# Reading an antibody interface on an ArsR-type protein

The surface this antibody covers is a patch of helices, strands and loops on a bacterial HTH arsR-type domain-containing protein, where acidic side chains lie among polar, basic and hydrophobic ones.

Target sequence: MPEEIMLPKTPESYQERAKVMKAMAHPSRLMIVDALEQGEHCVCELTELVGYDISTVSKHLSVLRAAGIVEDQRRGKLVYYRLKVPCVLNFFHCVESVLRARG

Starting antibody Fv: VH: EVQLVESGGGLVQPGRSLRLSCTASGFTGSFTRLSWVRQAPGKGLEWVAEILIYKDITHTEYAESVKGRFTISRDDSKSIVYLQMNSLRTEDTALYYCTRERPISPGSPEPIHRYIDVWGKGTTVTVSS VL: DIQMTQSPSSVSASVGDRVTITCRASQSISKNLNWYQQKPGKAPKLLIYAASNLQSGVPSRFSGSGSGTDFTLTISSLQPEDFASYFCQQSFTSPLTFGGGTKVEME

All structures and binding changes here are computed predictions, not experimental observations. Numbering runs sequentially along each chain. Antibody residues are marked heavy-chain or light-chain, and each trial is compared with the incumbent, the best design so far.

## Trial 1

Should we expect a binding boost from I to P at heavy-chain position 104, N to S at light-chain position 32 and S to D at light-chain position 91?

Prediction: Yes, a boost is likely, and this variant becomes the incumbent.

In CDR-H3, proline keeps isoleucine's contacts with target E45 and E48 but loses L49. In CDR-L1, serine preserves the hydrogen bond to the target Q38 backbone and also bonds to its side chain, which the new aspartate only grazes. No mutation can be credited separately.

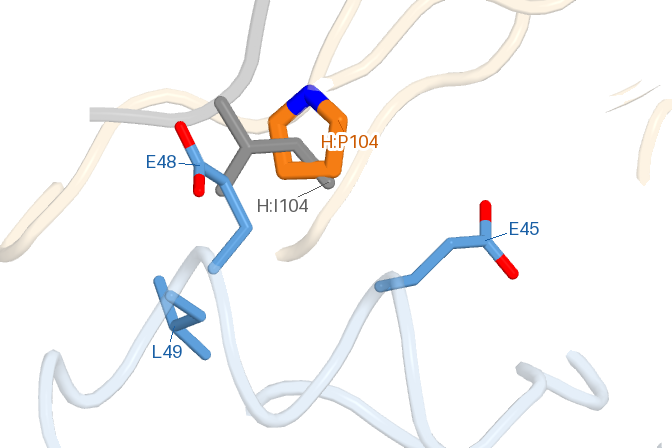
I to P at heavy-chain position 104, with the old side chain gray, the new one orange and target E45, E48 and L49 blue. Throughout, dashed lines are the polar contacts of just the one model drawn; only those that persist from model to model count as bonds in the text.

## Trial 2

What happens to predicted affinity with P to G at heavy-chain position 111 and T to R at light-chain position 93?

Prediction: It rises sharply, and both mutations join the incumbent.

In CDR-L3, arginine replaces threonine's hydrogen bond to target E40 with a salt bridge, despite the nearby positive charge of target R82. Glycine gives up proline's contact with target Q38, while heavy-chain P109 settles against target M31, D34 and A35. Charge pairing, a more flexible CDR-H3 or both may help.

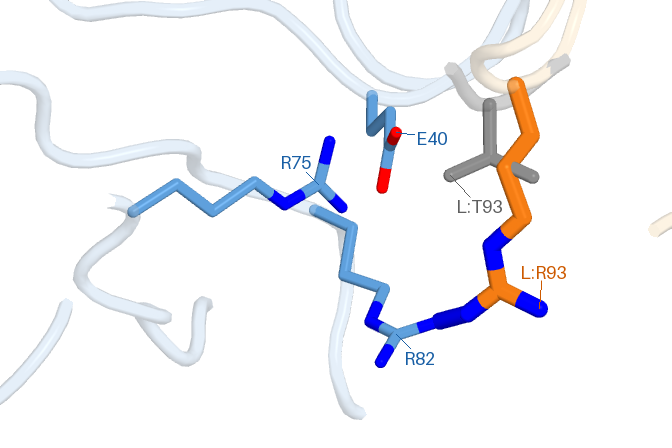
T to R at light-chain position 93, with target E40, R75 and R82.

## Trial 3

Is the variant with G to L at heavy-chain position 107 modelled as a tighter or looser binder than the incumbent?

Prediction: Looser, so glycine stays.

Glycine skims target M31 and L49, whereas leucine makes a backbone hydrogen bond with L49. However, heavy-chain P109 loses target A35, suggesting that a bulkier residue disturbs the fit of CDR-H3.

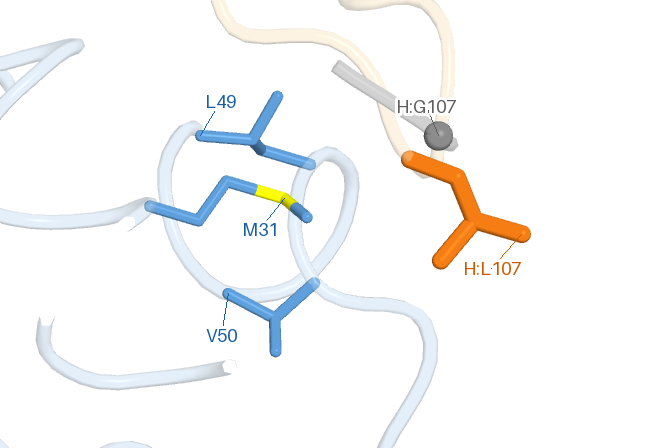
G to L at heavy-chain position 107, with target M31, L49 and V50.

## Trial 4

Would E to M at heavy-chain position 50, P to A at heavy-chain position 104 and R to N at light-chain position 93 be worth keeping?

Prediction: No, computed binding declines steeply, and the incumbent stands.

Beforehand, the glutamate brushes target Y80, the proline rests on target E45 and E48, and the arginine pairs with target E40. The variant cannot be placed reliably, so its contacts cannot explain the loss.

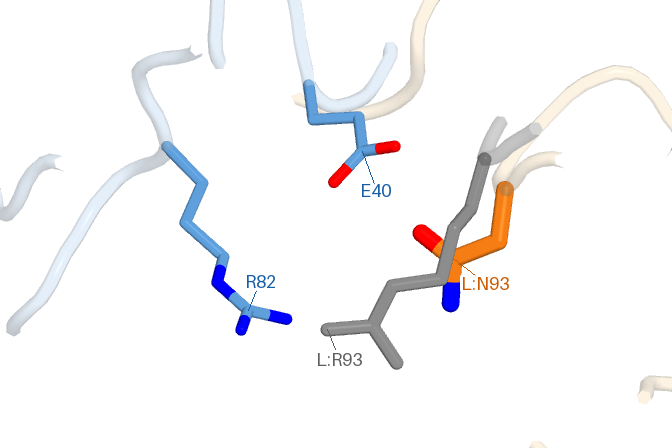
R to N at light-chain position 93, overlaid on the incumbent's pose, with target E40 and R82.

## Trial 5

Should we expect R to K at light-chain position 93 to boost binding?

Prediction: No, expect about the same binding. Arginine stays.

Lysine still lies against target E40, though without the salt bridge. A long, positive side chain may be enough here, whether or not that bridge forms.

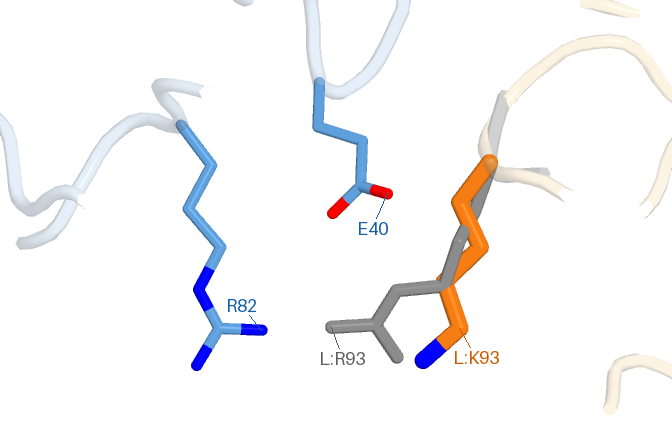
R to K at light-chain position 93, with target E40 and R82.

## Trial 6

What happens to modelled affinity when R to S is introduced at heavy-chain position 114?

Prediction: It falls sharply, and the mutation is dropped.

This CDR-H3 arginine leans on target H41 and forms a salt bridge with target E45. Short, neutral serine probably does neither, although the variant's position is too uncertain to tell.

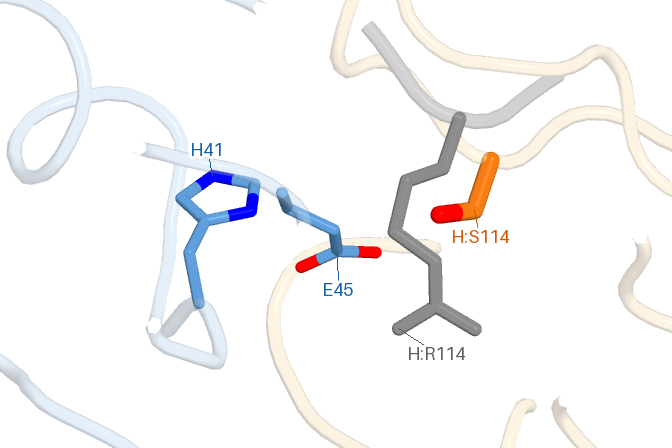
R to S at heavy-chain position 114, with target H41 and E45.

## Trial 7

Do S to Y at light-chain position 32 and R to N at light-chain position 93 give a tighter or looser predicted binder?

Prediction: Looser, and neither is kept.

Tyrosine contacts target E37 and Q38, hydrogen bonding to E37, but loses serine's bond to the Q38 backbone. Asparagine leaves target E40 and only grazes G39. Heavy-chain contacts with target Y80, Q38 and H41 also disappear, so the cost may be spread across the interface.

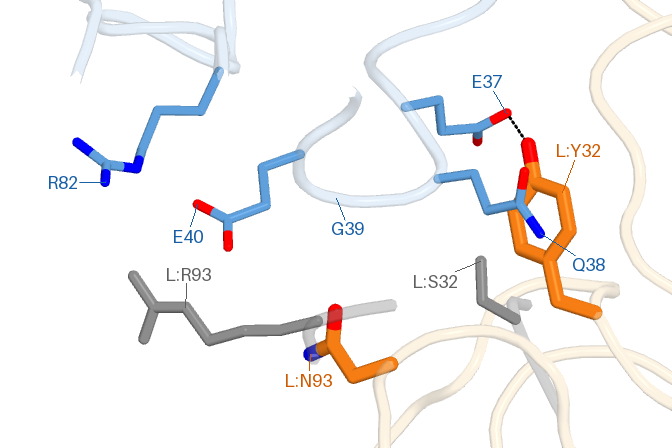
S to Y at light-chain position 32 and R to N at light-chain position 93, with target E37, Q38, G39, E40 and R82.

## Trial 8

Would R to V at heavy-chain position 33 and L to Y at heavy-chain position 52 be worth adopting?

Prediction: No, expected binding is far weaker, and the incumbent stands.

The CDR-H1 arginine forms a salt bridge with target E45 and a hydrogen bond with Y80, while the CDR-H2 leucine meets target L78. No dependable pose emerges for the variant. Lost charge pairing and crowding by tyrosine are both plausible causes.

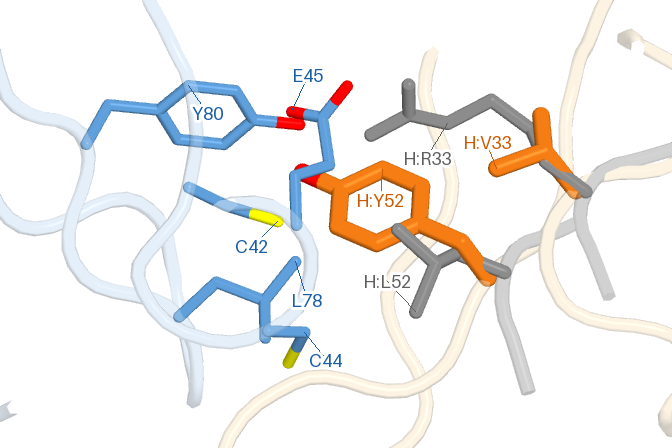
R to V at heavy-chain position 33 and L to Y at heavy-chain position 52, overlaid on the incumbent's pose, with target C42, C44, E45, L78 and Y80.

## Trial 9

Is P to S at heavy-chain position 109 expected to boost binding?

Prediction: No, expect little change. Proline stays.

Proline covers target M31, D34 and A35. Serine loses M31 but keeps the others and hydrogen bonds to D34, a polar gain that may offset the lost packing.

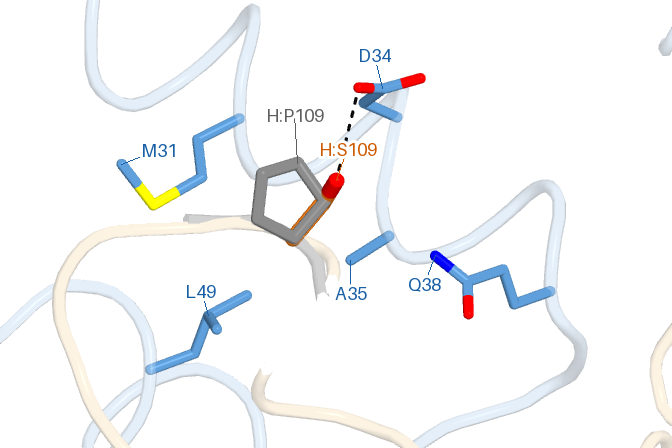
P to S at heavy-chain position 109, with target M31, D34, A35, Q38 and L49.

## Trial 10

How does computed affinity respond to L to A at heavy-chain position 52 and G to A at heavy-chain position 111?

Prediction: It falls steeply, so both are discarded.

Heavy-chain A52 scarcely reaches target L78, where leucine packs, and heavy-chain A111 loses glycine's light touch on target L49. Heavy-chain F31 and Y54 also lose target E48. Poorer hydrophobic packing or a stiffer CDR-H3 could be responsible.

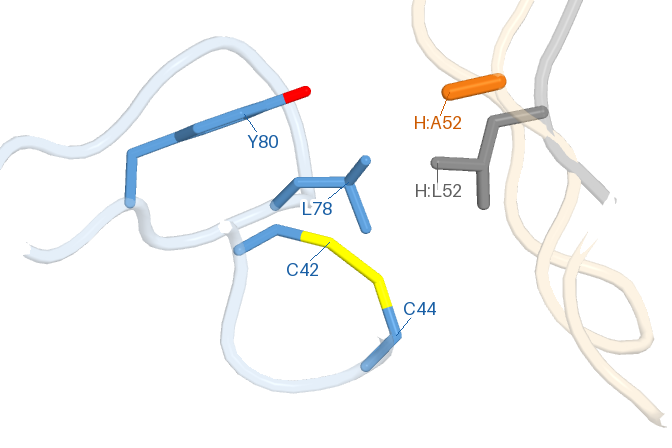
L to A at heavy-chain position 52, with target C42, C44, L78 and Y80.

## Trial 11

With L to V at heavy-chain position 52 and H to V at heavy-chain position 59, is modelled binding tighter or looser?

Prediction: Looser, leaving the incumbent in place.

Heavy-chain V52 makes only glancing contact with target L78 and Y80. Heavy-chain V59 keeps target L78 but loses histidine's packing on target R75 and the hydrogen bond to its backbone. Valine may be too short to hold this strand region well.

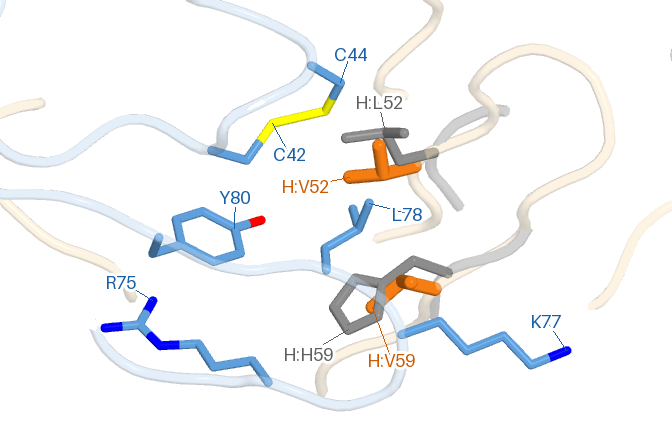
L to V at heavy-chain position 52 and H to V at heavy-chain position 59, with target C42, C44, R75, K77, L78 and Y80.

## Trial 12

Would D to S at light-chain position 91 be worth keeping?

Prediction: Yes, computed binding improves, and the starting serine returns in the new incumbent.

Either residue only brushes target Q38, so direct contacts do not explain the gain. Elsewhere, the heavy-chain P109 backbone bonds to target Q38 and heavy-chain I112 reaches target L46. Light-chain R93 loses its salt bridge to target E40 while packing against R82. Removing a negative charge near an acidic surface may help.

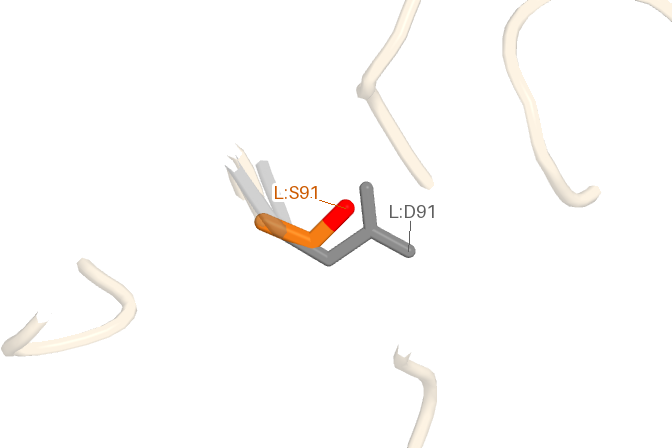
D to S at light-chain position 91, with no target residue close enough to draw.

## Trial 13

Should we expect a binding boost from R to G at heavy-chain position 33?

Prediction: No, expect a large decline. Arginine stays.

Glycine has no lasting target contact, forfeiting the salt bridge to target E45 and the hydrogen bond to Y80. Heavy-chain H59 picks up target Y80, apparently without compensating. Unlike trial 8, this trial isolates the arginine's contribution.

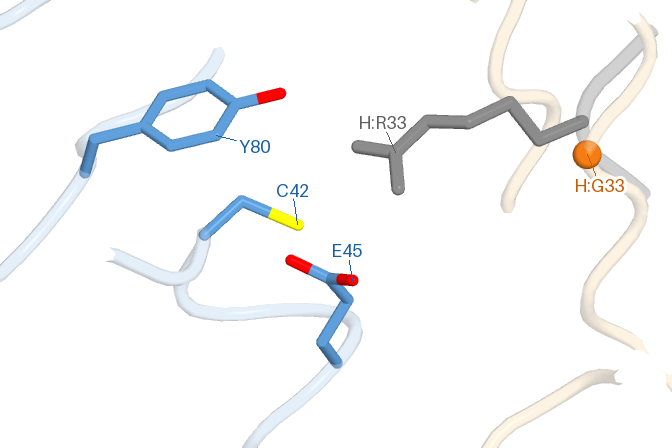
R to G at heavy-chain position 33, with target C42, E45 and Y80.

## Trial 14

What happens to predicted affinity with R to T at heavy-chain position 114?

Prediction: It drops greatly, and the incumbent stands.

Threonine hardly reaches target H41 and loses the salt bridge to E45. Together with the serine in trial 6, this suggests a need for length, positive charge or both.

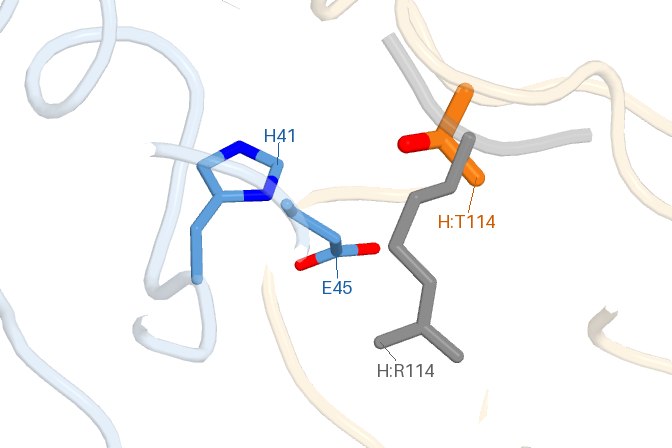
R to T at heavy-chain position 114, with target H41 and E45.

## Trial 15

Does S to G at light-chain position 94 give a tighter or looser modelled binder?

Prediction: Neither; expected affinity roughly matches the incumbent's, and serine stays.

Both residues hydrogen bond to target E40 through their backbone, which probably makes the side chain dispensable.

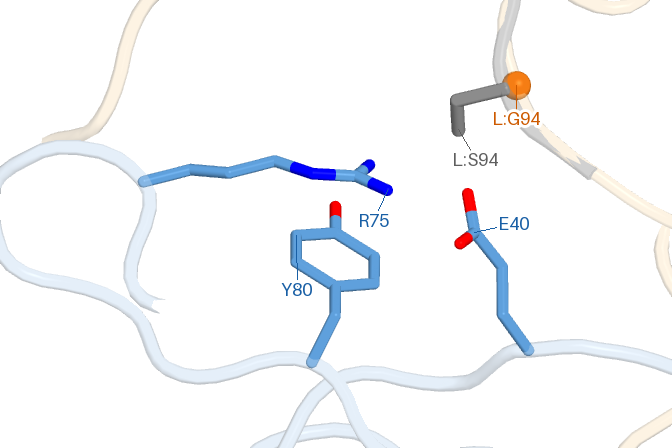
S to G at light-chain position 94, with target E40, R75 and Y80.

## What this target wants

The best design comes from trial 12 and is predicted to bind far better than the start, with a confidently modelled interface. It differs from the start at heavy-chain P104 and G111 and light-chain S32 and R93.

Final antibody Fv: VH: EVQLVESGGGLVQPGRSLRLSCTASGFTGSFTRLSWVRQAPGKGLEWVAEILIYKDITHTEYAESVKGRFTISRDDSKSIVYLQMNSLRTEDTALYYCTRERPPSPGSPEGIHRYIDVWGKGTTVTVSS VL: DIQMTQSPSSVSASVGDRVTITCRASQSISKSLNWYQQKPGKAPKLLIYAASNLQSGVPSRFSGSGSGTDFTLTISSLQPEDFASYFCQQSFRSPLTFGGGTKVEME

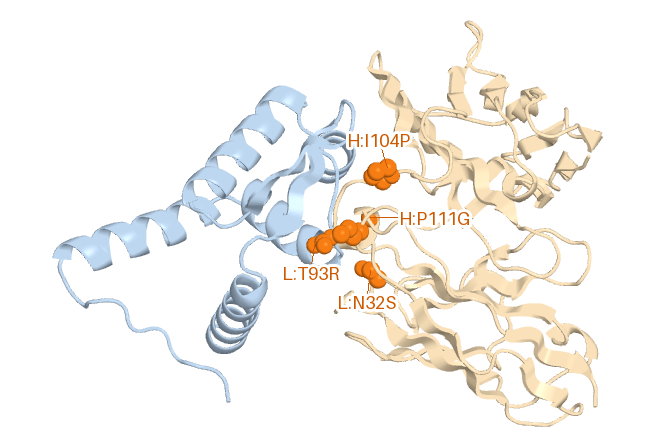
The final complex, with the target pale blue, the antibody pale orange and side chains that differ from the start as orange spheres.

Most clearly, the predictions favor arginines at heavy-chain positions 33 and 114, both paired with target E45. Around them, heavy-chain F31, Y54, P104 and I112 lay aromatic and aliphatic side chains along that target helix. Combined mutations give less direct support to hydrophobic heavy-chain L52 against target L78, hydrogen-bonding heavy-chain H59 beside target R75, and small, polar light-chain S32 at target Q38.

Near target E40, arginine and lysine fare similarly at light-chain position 93. Heavy-chain position 109 tolerates serine, and light-chain position 94 tolerates glycine. The predictions favor glycine at heavy-chain position 107 and possibly 111. They argue against aspartate at light-chain position 91, against trimming the CDR-H2 contacts and, above all, against putting a small, neutral residue in place of either arginine that meets target E45.